Mutations in a helical minibinder directed at a bacterial four-helix bundle protein

Sequence of the target, a bacterial four-helix bundle protein: MEIDANDIYEKIIQAAEASFKEGWLAVKSYAPAEFRKMSVQLADVAQNVALYQADKNQGYSPKTAKILVKMQRTSCEAVLVAITQLTLITVQKALNAIMKVLRNAFGGVLAAVV

Sequence of the starting binder: SREKIEKKLEKQYIKQKKLKAIIFRLLRRYSGSSEIRDFIFREVRLIDNTFYYTQQYLEGYLKKLNN

Here is the predicted structure of the unmutated complex.
């Protein structure tokens, strides 16, 4: 099963509009850049965990995949708080809602690392 | 080895978390100034790019270890 970064991005944007509500206008100017990076990283991580499941000499272990996802999320949190004046808690709640949407929409390997 | 690269990624994540805490303290201290917020945002973006490229570099090494 292949997960396309564009499909992930569309789900992220859809969920972000609902999750940020009034804050969306501030996030919108940077959403393409930060959420594109996240979507590409998530697709790459999902593919490489699938490779690891088939062959332990290839891809990324689930432990490594979770670190990569956490690093990307940490980056996104820092940028969004910096540009929007939203609290870290507000940004974290919105990102949690976005991750829940991704787990439900894509499942599988992506759900295990998101 | 994969374990060595995984260790480096963990160290990068720890550094990133520490920098995030500093950034949030500065953003909270200067939340009333759009000019200072804009400067902090530019610095955050530069720092974020450094972590992103380091992460991509280490991921590239993991992929080169594939048989």
């Amino acid at each position: 099963m292949e997960i396309d970064a564009n499909d992930i991005y569309e789900k992220i944007i859809q969920a972000a509009e609902a999750s940020f509500k009034e804050g969306w206008l501030a996030v919108k100017s940077y959403a393409p850049a930060e959420f594109r990076k996240m979507s590409v990283q998530l697709a790459d991580v999902a593919q490489n965990v699938a490779l690891y499941q088939a062959d332990k000499n290839q891809g990324y272990s689930p432990k490594t995949a979770k670190i990569l996802v956490k690093m990307q999320r940490t980056s996104c949190e820092a940028v969004l708080v910096a540009i929007t004046q939203l609290t870290l808690i507000t940004v974290q709640k919105a990102l949690n809602a976005i991750m829940k949407v991704l787990r439900n929409a894509f499942g599988g390997v992506l759900a295990a690392v998101v | 080895s994969r374990e060595k690269i995984e260790k480096k990624l963990e160290k990068q994540y720890i550094k990133q978390k520490k920098l995030k805490a500093i950034i949030f303290r500065l953003l909270r201290r200067y939340s009333g100034s759009s000019e200072i917020r804009d400067f902090i945002f530019r610095e955050v973006r530069l720092i974020d790019n450094t972590f992103y490229y380091t992460q991509q570099y280490l991921e590239g090494y993991l992929k080169k270890l594939n048989n």

All structures and binding changes described here were computed predictions, and none was measured.

Candidate 1 changed Q to E at position 16, in the binder's first helix, and the predicted effect on binding, judged against the starting design, was a reduction. Q16 had lain against target M71 and T74 and formed a hydrogen bond to the M71 backbone. The mutant could not be placed reliably, so its contacts were unknown. Glutamate lacks the amide hydrogens of glutamine, and the loss of a donor to that backbone was a plausible cause.

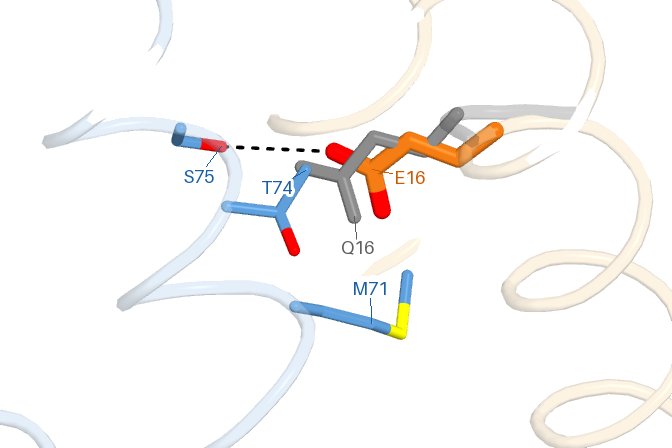
Q to E at binder position 16 beside target M71, T74 and S75, with the old side chain in gray, the new one in orange and target residues in blue. These views use one predicted model apiece and draw its polar contacts as dashes; the text goes by what most predictions agree on, which may be fewer bonds.

Under candidate 2, E to F at position 59 in the second helix, interaction with the target was predicted to be disfavoured. E59 had hydrogen-bonded to target Q41 and Y60, although it lay near the like-charged target D44. Phenylalanine kept the packing on Y60 and L68 and reached T64, but could form neither bond. Elsewhere, new contacts at binder F41 and R45 came with losses at L62, N66 and the salt bridge from binder K63 to target D44. The polar bonds appeared to be worth more than the added nonpolar surface.

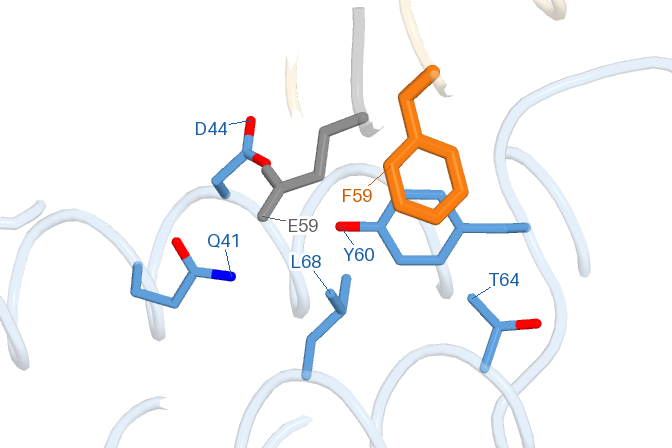
E to F at binder position 59, with target Q41, D44, Y60, T64 and L68.

For candidate 3, F to L at position 51 in the second helix, the computed affinity declined from the running best. F51 had only grazed target M71, and the smaller leucine made no persistent contact with the target. So marginal a contact explained little, although the ring may also have supported the binder's own fold.

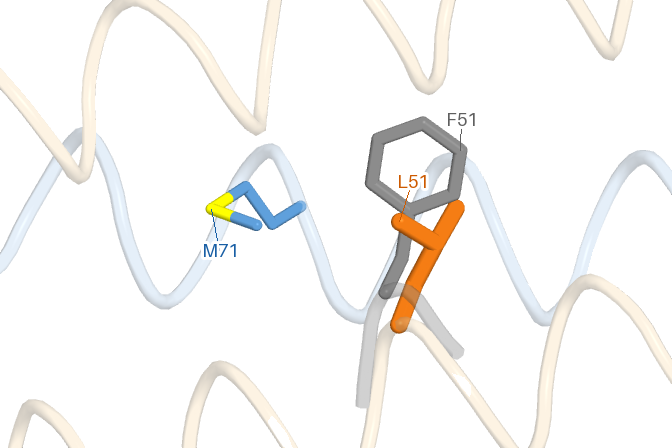
F to L at binder position 51, with target M71.

The effect of candidate 4, L to I at position 62, was a predicted reduction in binding. L62, late in the second helix, had rested on Y60 in a target loop. No dependable arrangement of the mutant complex emerged. Isoleucine is as hydrophobic as leucine but branches closer to the backbone, which suggested that side-chain shape mattered at this site.

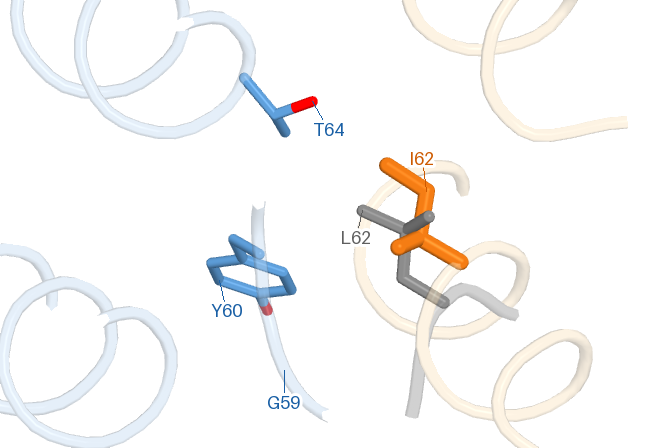
L to I at binder position 62, with target G59, Y60 and T64.

With L to Y at position 27 in the first helix, candidate 5 was expected to interact less favourably than the running best. L27 had covered the small nonpolar side chains of target V81 and A82. Tyrosine retained V81 but met Q85 in place of A82. The longer, flatter side chain probably fitted this hydrophobic patch less closely.

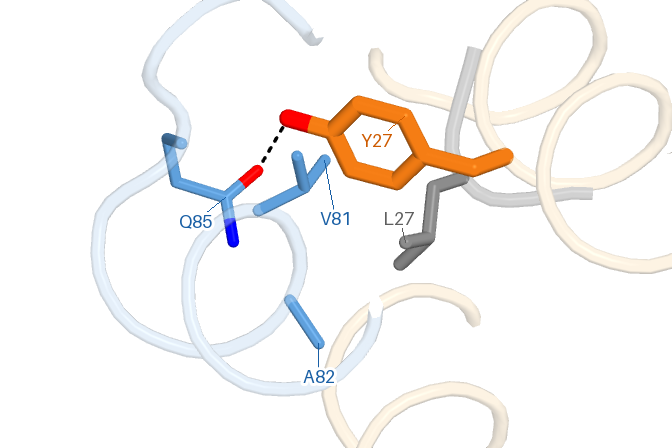
L to Y at binder position 27, with target V81, A82 and Q85.

Candidate 6, F to Y at position 41 in the second helix, showed a decline in predicted affinity. F41 had packed against target A82 and I83, whereas tyrosine kept only I83. A new salt bridge between binder R45 and target E34 did not make up the difference. The added hydroxyl may have shifted the ring away from a surface that offered it no obvious polar partner.

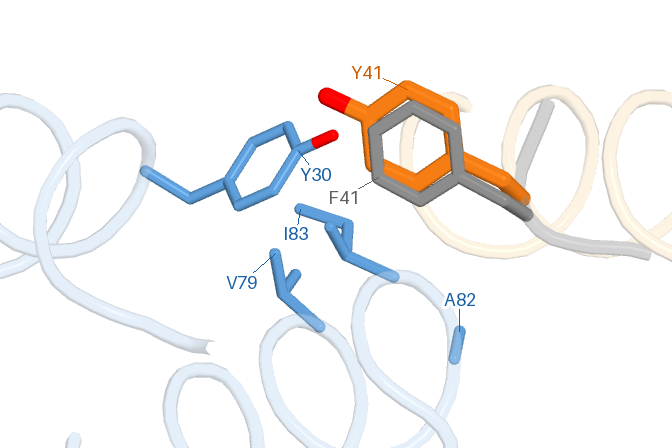
F to Y at binder position 41, with target Y30, V79, A82 and I83.

In candidate 7, the modelled effect of L to E at position 27 was weaker binding. Where leucine had sat firmly on target V81 and A82, glutamate merely brushed V81 and Q85. A carboxylate is poorly suited to covering nonpolar groups. Both replacements at this position lost A82, consistent with a preference for a compact aliphatic side chain.

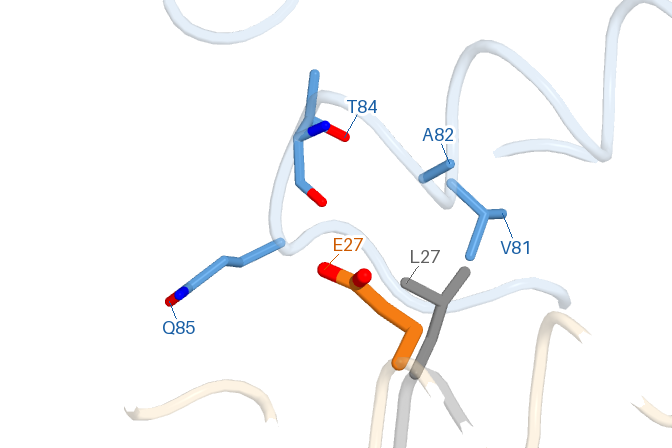
L to E at binder position 27, with target V81, A82, T84 and Q85.

Under candidate 8, N to Q at position 66 in the binder's C-terminal tail, the predicted interaction was disfavoured. N66 had touched target Q58 and hydrogen-bonded to the backbone of G59. Glutamine, the same amide on a longer arm, preserved both interactions and added packing on G59. The contacts therefore did not account for the result.

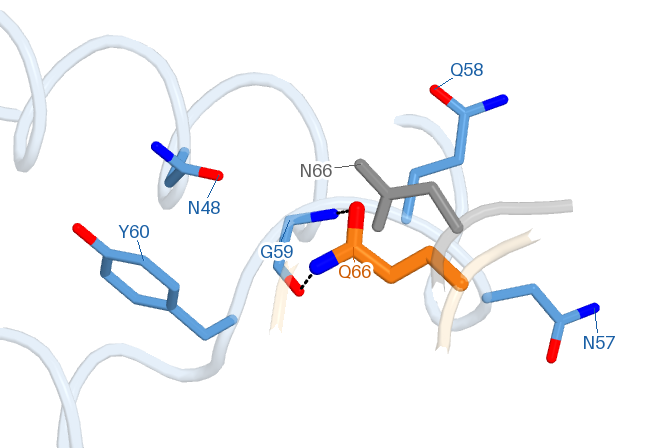
N to Q at binder position 66, with target N48, N57, Q58, G59 and Y60.

The computed affinity of candidate 9, Y to E at position 13 in the first helix, fell below that of the running best. Both side chains lay against target K70 and M71, but glutamate formed no salt bridge with the lysine. Binder R45 gained a salt bridge to target E34 and binder Q55 a hydrogen bond to target Q41, while binder E6 and R37 lost their packing on target T64 and Q85, respectively. An aromatic ring probably covered the methionine and the aliphatic stem of the lysine better than a short acid could.

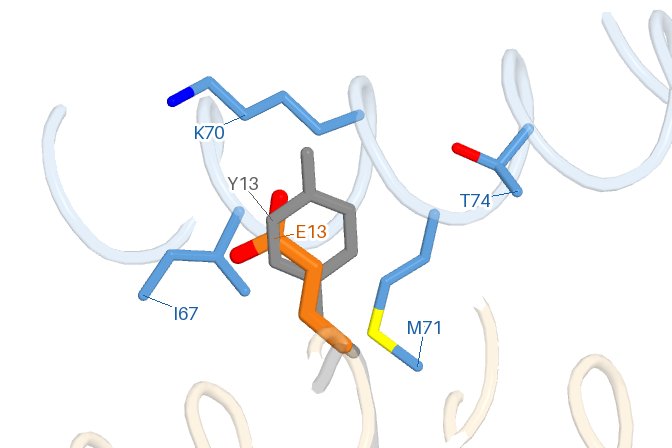
Y to E at binder position 13, with target I67, K70, M71 and T74.

The effect of candidate 10, L to A at position 62, was a reduction in predicted binding. The packing of leucine on target Y60 gave way to faint contact with G59 and Y60. Binder K20 moved from target L88 to A78 and binder F51 settled on target M71, but binder F41 lost target A82 and binder E59 lost its hydrogen bond to target Q41. A methyl group seemed too short to brace this end of the helix. With the isoleucine result, this pointed to a need for both the reach and the shape of leucine.

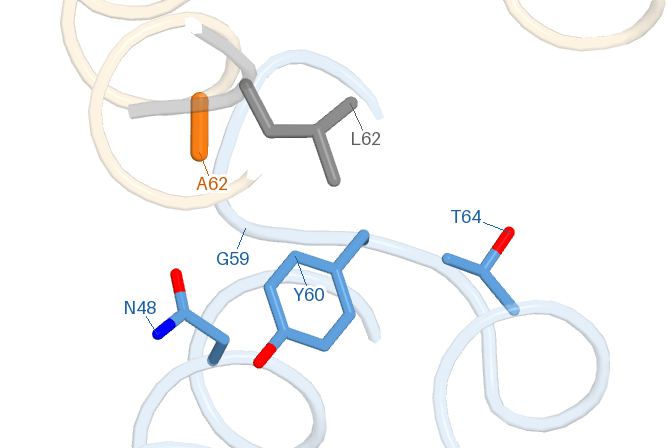
L to A at binder position 62, with target N48, G59, Y60 and T64.

With R to T at position 2, at the start of the first helix, candidate 11 was predicted to engage the target less favourably. R2 had packed on target Q58 and hydrogen-bonded to the backbone of N57 and G59 in the same loop. The placement of the mutant was uncertain. Threonine presumably lacked the length and the multiple donor groups with which arginine held that loop.

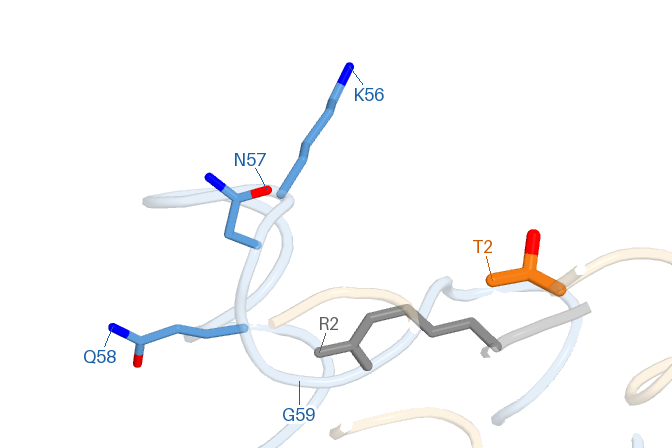
R to T at binder position 2, with target K56, N57, Q58 and G59.

For candidate 12, R to E at position 2, the expected affinity declined from the running best. This complex also could not be modelled with confidence. Glutamate is longer than threonine, but its carboxylate cannot donate the hydrogen bonds that R2 probably supplied to the backbone of target N57 and G59. The two results together suggested that the loop called for a long donor side chain.

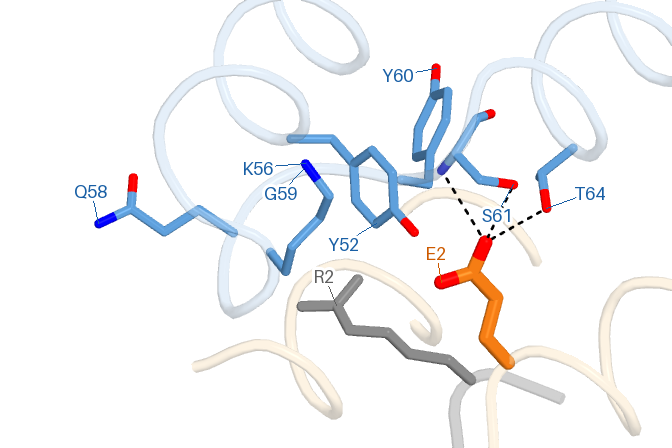
R to E at binder position 2, with target Y52, K56, Q58, G59, Y60, S61 and T64.

In candidate 13, the predicted effect of L to Y at position 62 was a reduction in binding. An aromatic ring could in principle stack on target Y60, where leucine had packed, but no reliable binding geometry was obtained. Smaller, differently branched and larger residues had now all fared worse than leucine, implying a closely fitted site.

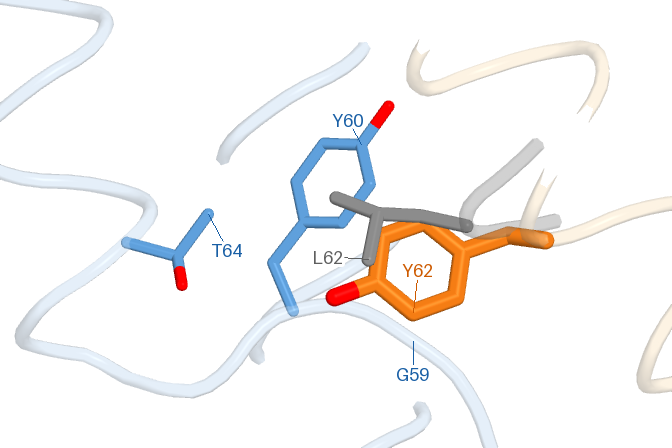
L to Y at binder position 62, with target G59, Y60 and T64.

Under candidate 14, L to Y at position 9 in the first helix, the modelled interaction was strongly disfavoured. L9 had made a hydrophobic contact with target L68, which also met binder Q55 and E59 from the second helix. The mutant had no trustworthy placement on the target. A bulky ring with a polar tip may have crowded this meeting point of the two binder helices and the target.

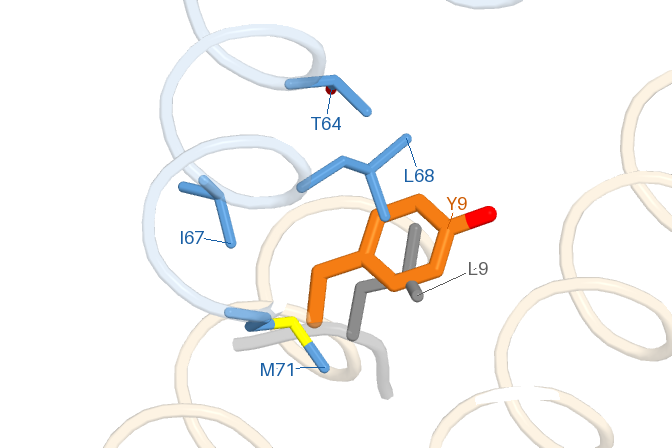
L to Y at binder position 9, with target T64, I67, L68 and M71.

For candidate 15, L to M at position 65 near the end of the second helix, the computed affinity improved over the running best. Leucine and methionine each made only glancing contact with target N57, and the one change elsewhere was the loss of packing between binder R37 and target Q85. The contacts did not explain the gain, though the flexible, unbranched methionine may have settled more easily at the edge of the interface. The mutation was carried forward into the new running best.

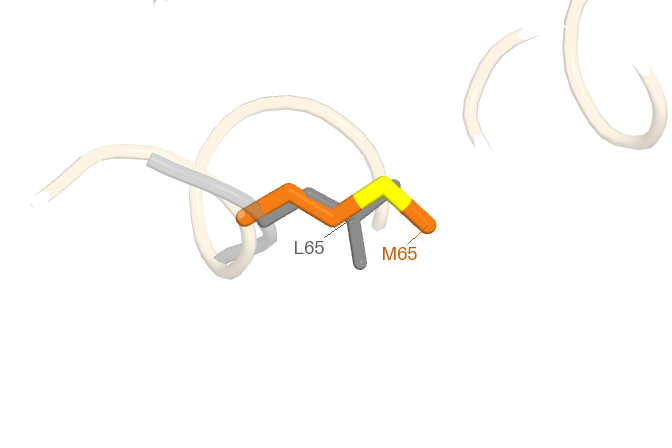
L to M at binder position 65, with no target residue close enough to be drawn.

The effect of candidate 16, L to F at position 19 in the first helix, judged against the running best containing M65, was a large improvement in predicted binding. Neither residue had a lasting contact with the target. Binder E6 exchanged its packing on target T64 for packing on target K63 and gained a hydrogen bond to the T64 backbone. Binder K20 stopped packing on target E77 and L88 but kept its salt bridge to E77. These shifts did not clearly explain a gain of this size. The larger ring may have acted indirectly, by firming the binder's own packing or adjusting the lie of the first helix. This mutation was also retained.

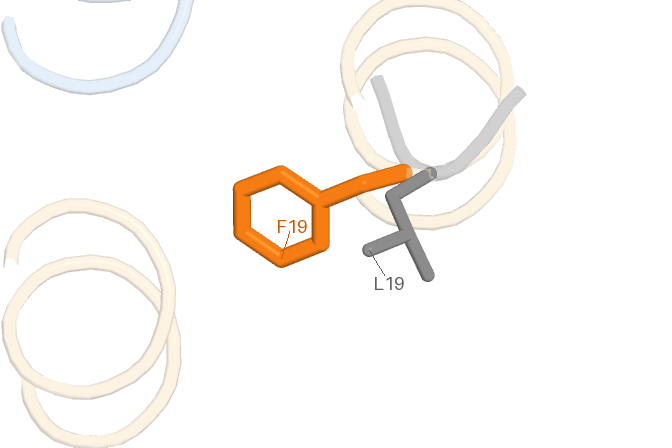
L to F at binder position 19, with no target residue near enough to be shown.

The best design overall combined L to M at position 65 with L to F at position 19. It had a confidently modelled interface and was predicted to bind far better than the starting design.

Sequence of the final binder: SREKIEKKLEKQYIKQKKFKAIIFRLLRRYSGSSEIRDFIFREVRLIDNTFYYTQQYLEGYLKKMNN

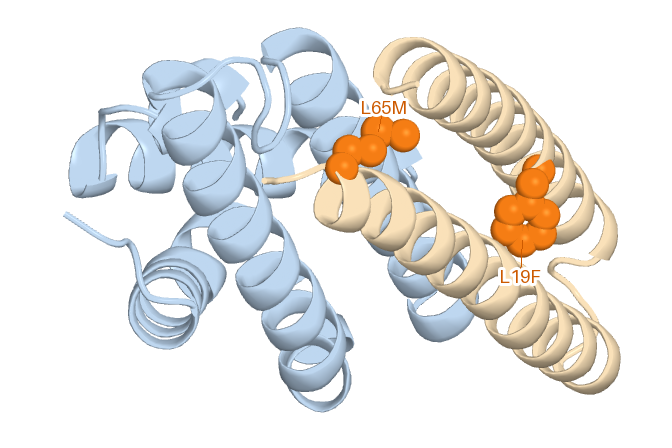
The whole final complex, with the target in pale blue, the binder in pale orange and the side chains that differ from the start as orange spheres.

Against this target, the predictions favoured closely fitted hydrophobic side chains along the helical surface and at the adjoining loop. These were binder L9 on target L68, binder Y13 on target K70 and M71, binder L27 on target V81 and A82, binder F41 on target A82 and I83, and binder L62 on target Y60. Binder F24 and V44 completed the nonpolar patch around target A78, but were not varied.

The polar sites favoured specific hydrogen-bonding groups: the long donor R2 and the short amide N66 for the target loop from N57 to G59, the neutral amide Q16 for the backbone of target M71, and the acid E59 for target Q41 and Y60. Untested salt bridges joined binder E10, K20, D48 and K63 to target K63, E77, K37 and D44, respectively.

The predictions argued against tyrosine at binder positions 9, 27, 41 and 62, against glutamate at 2, 13, 16 and 27, and against trading the hydrogen bonds of E59 for nonpolar bulk. Even conservative mutations at 51, 62 and 66 were disfavoured. They favoured keeping the established contacts and refining hydrophobic residues beside or behind them, with methionine at binder position 65 and, most strongly, phenylalanine at position 19.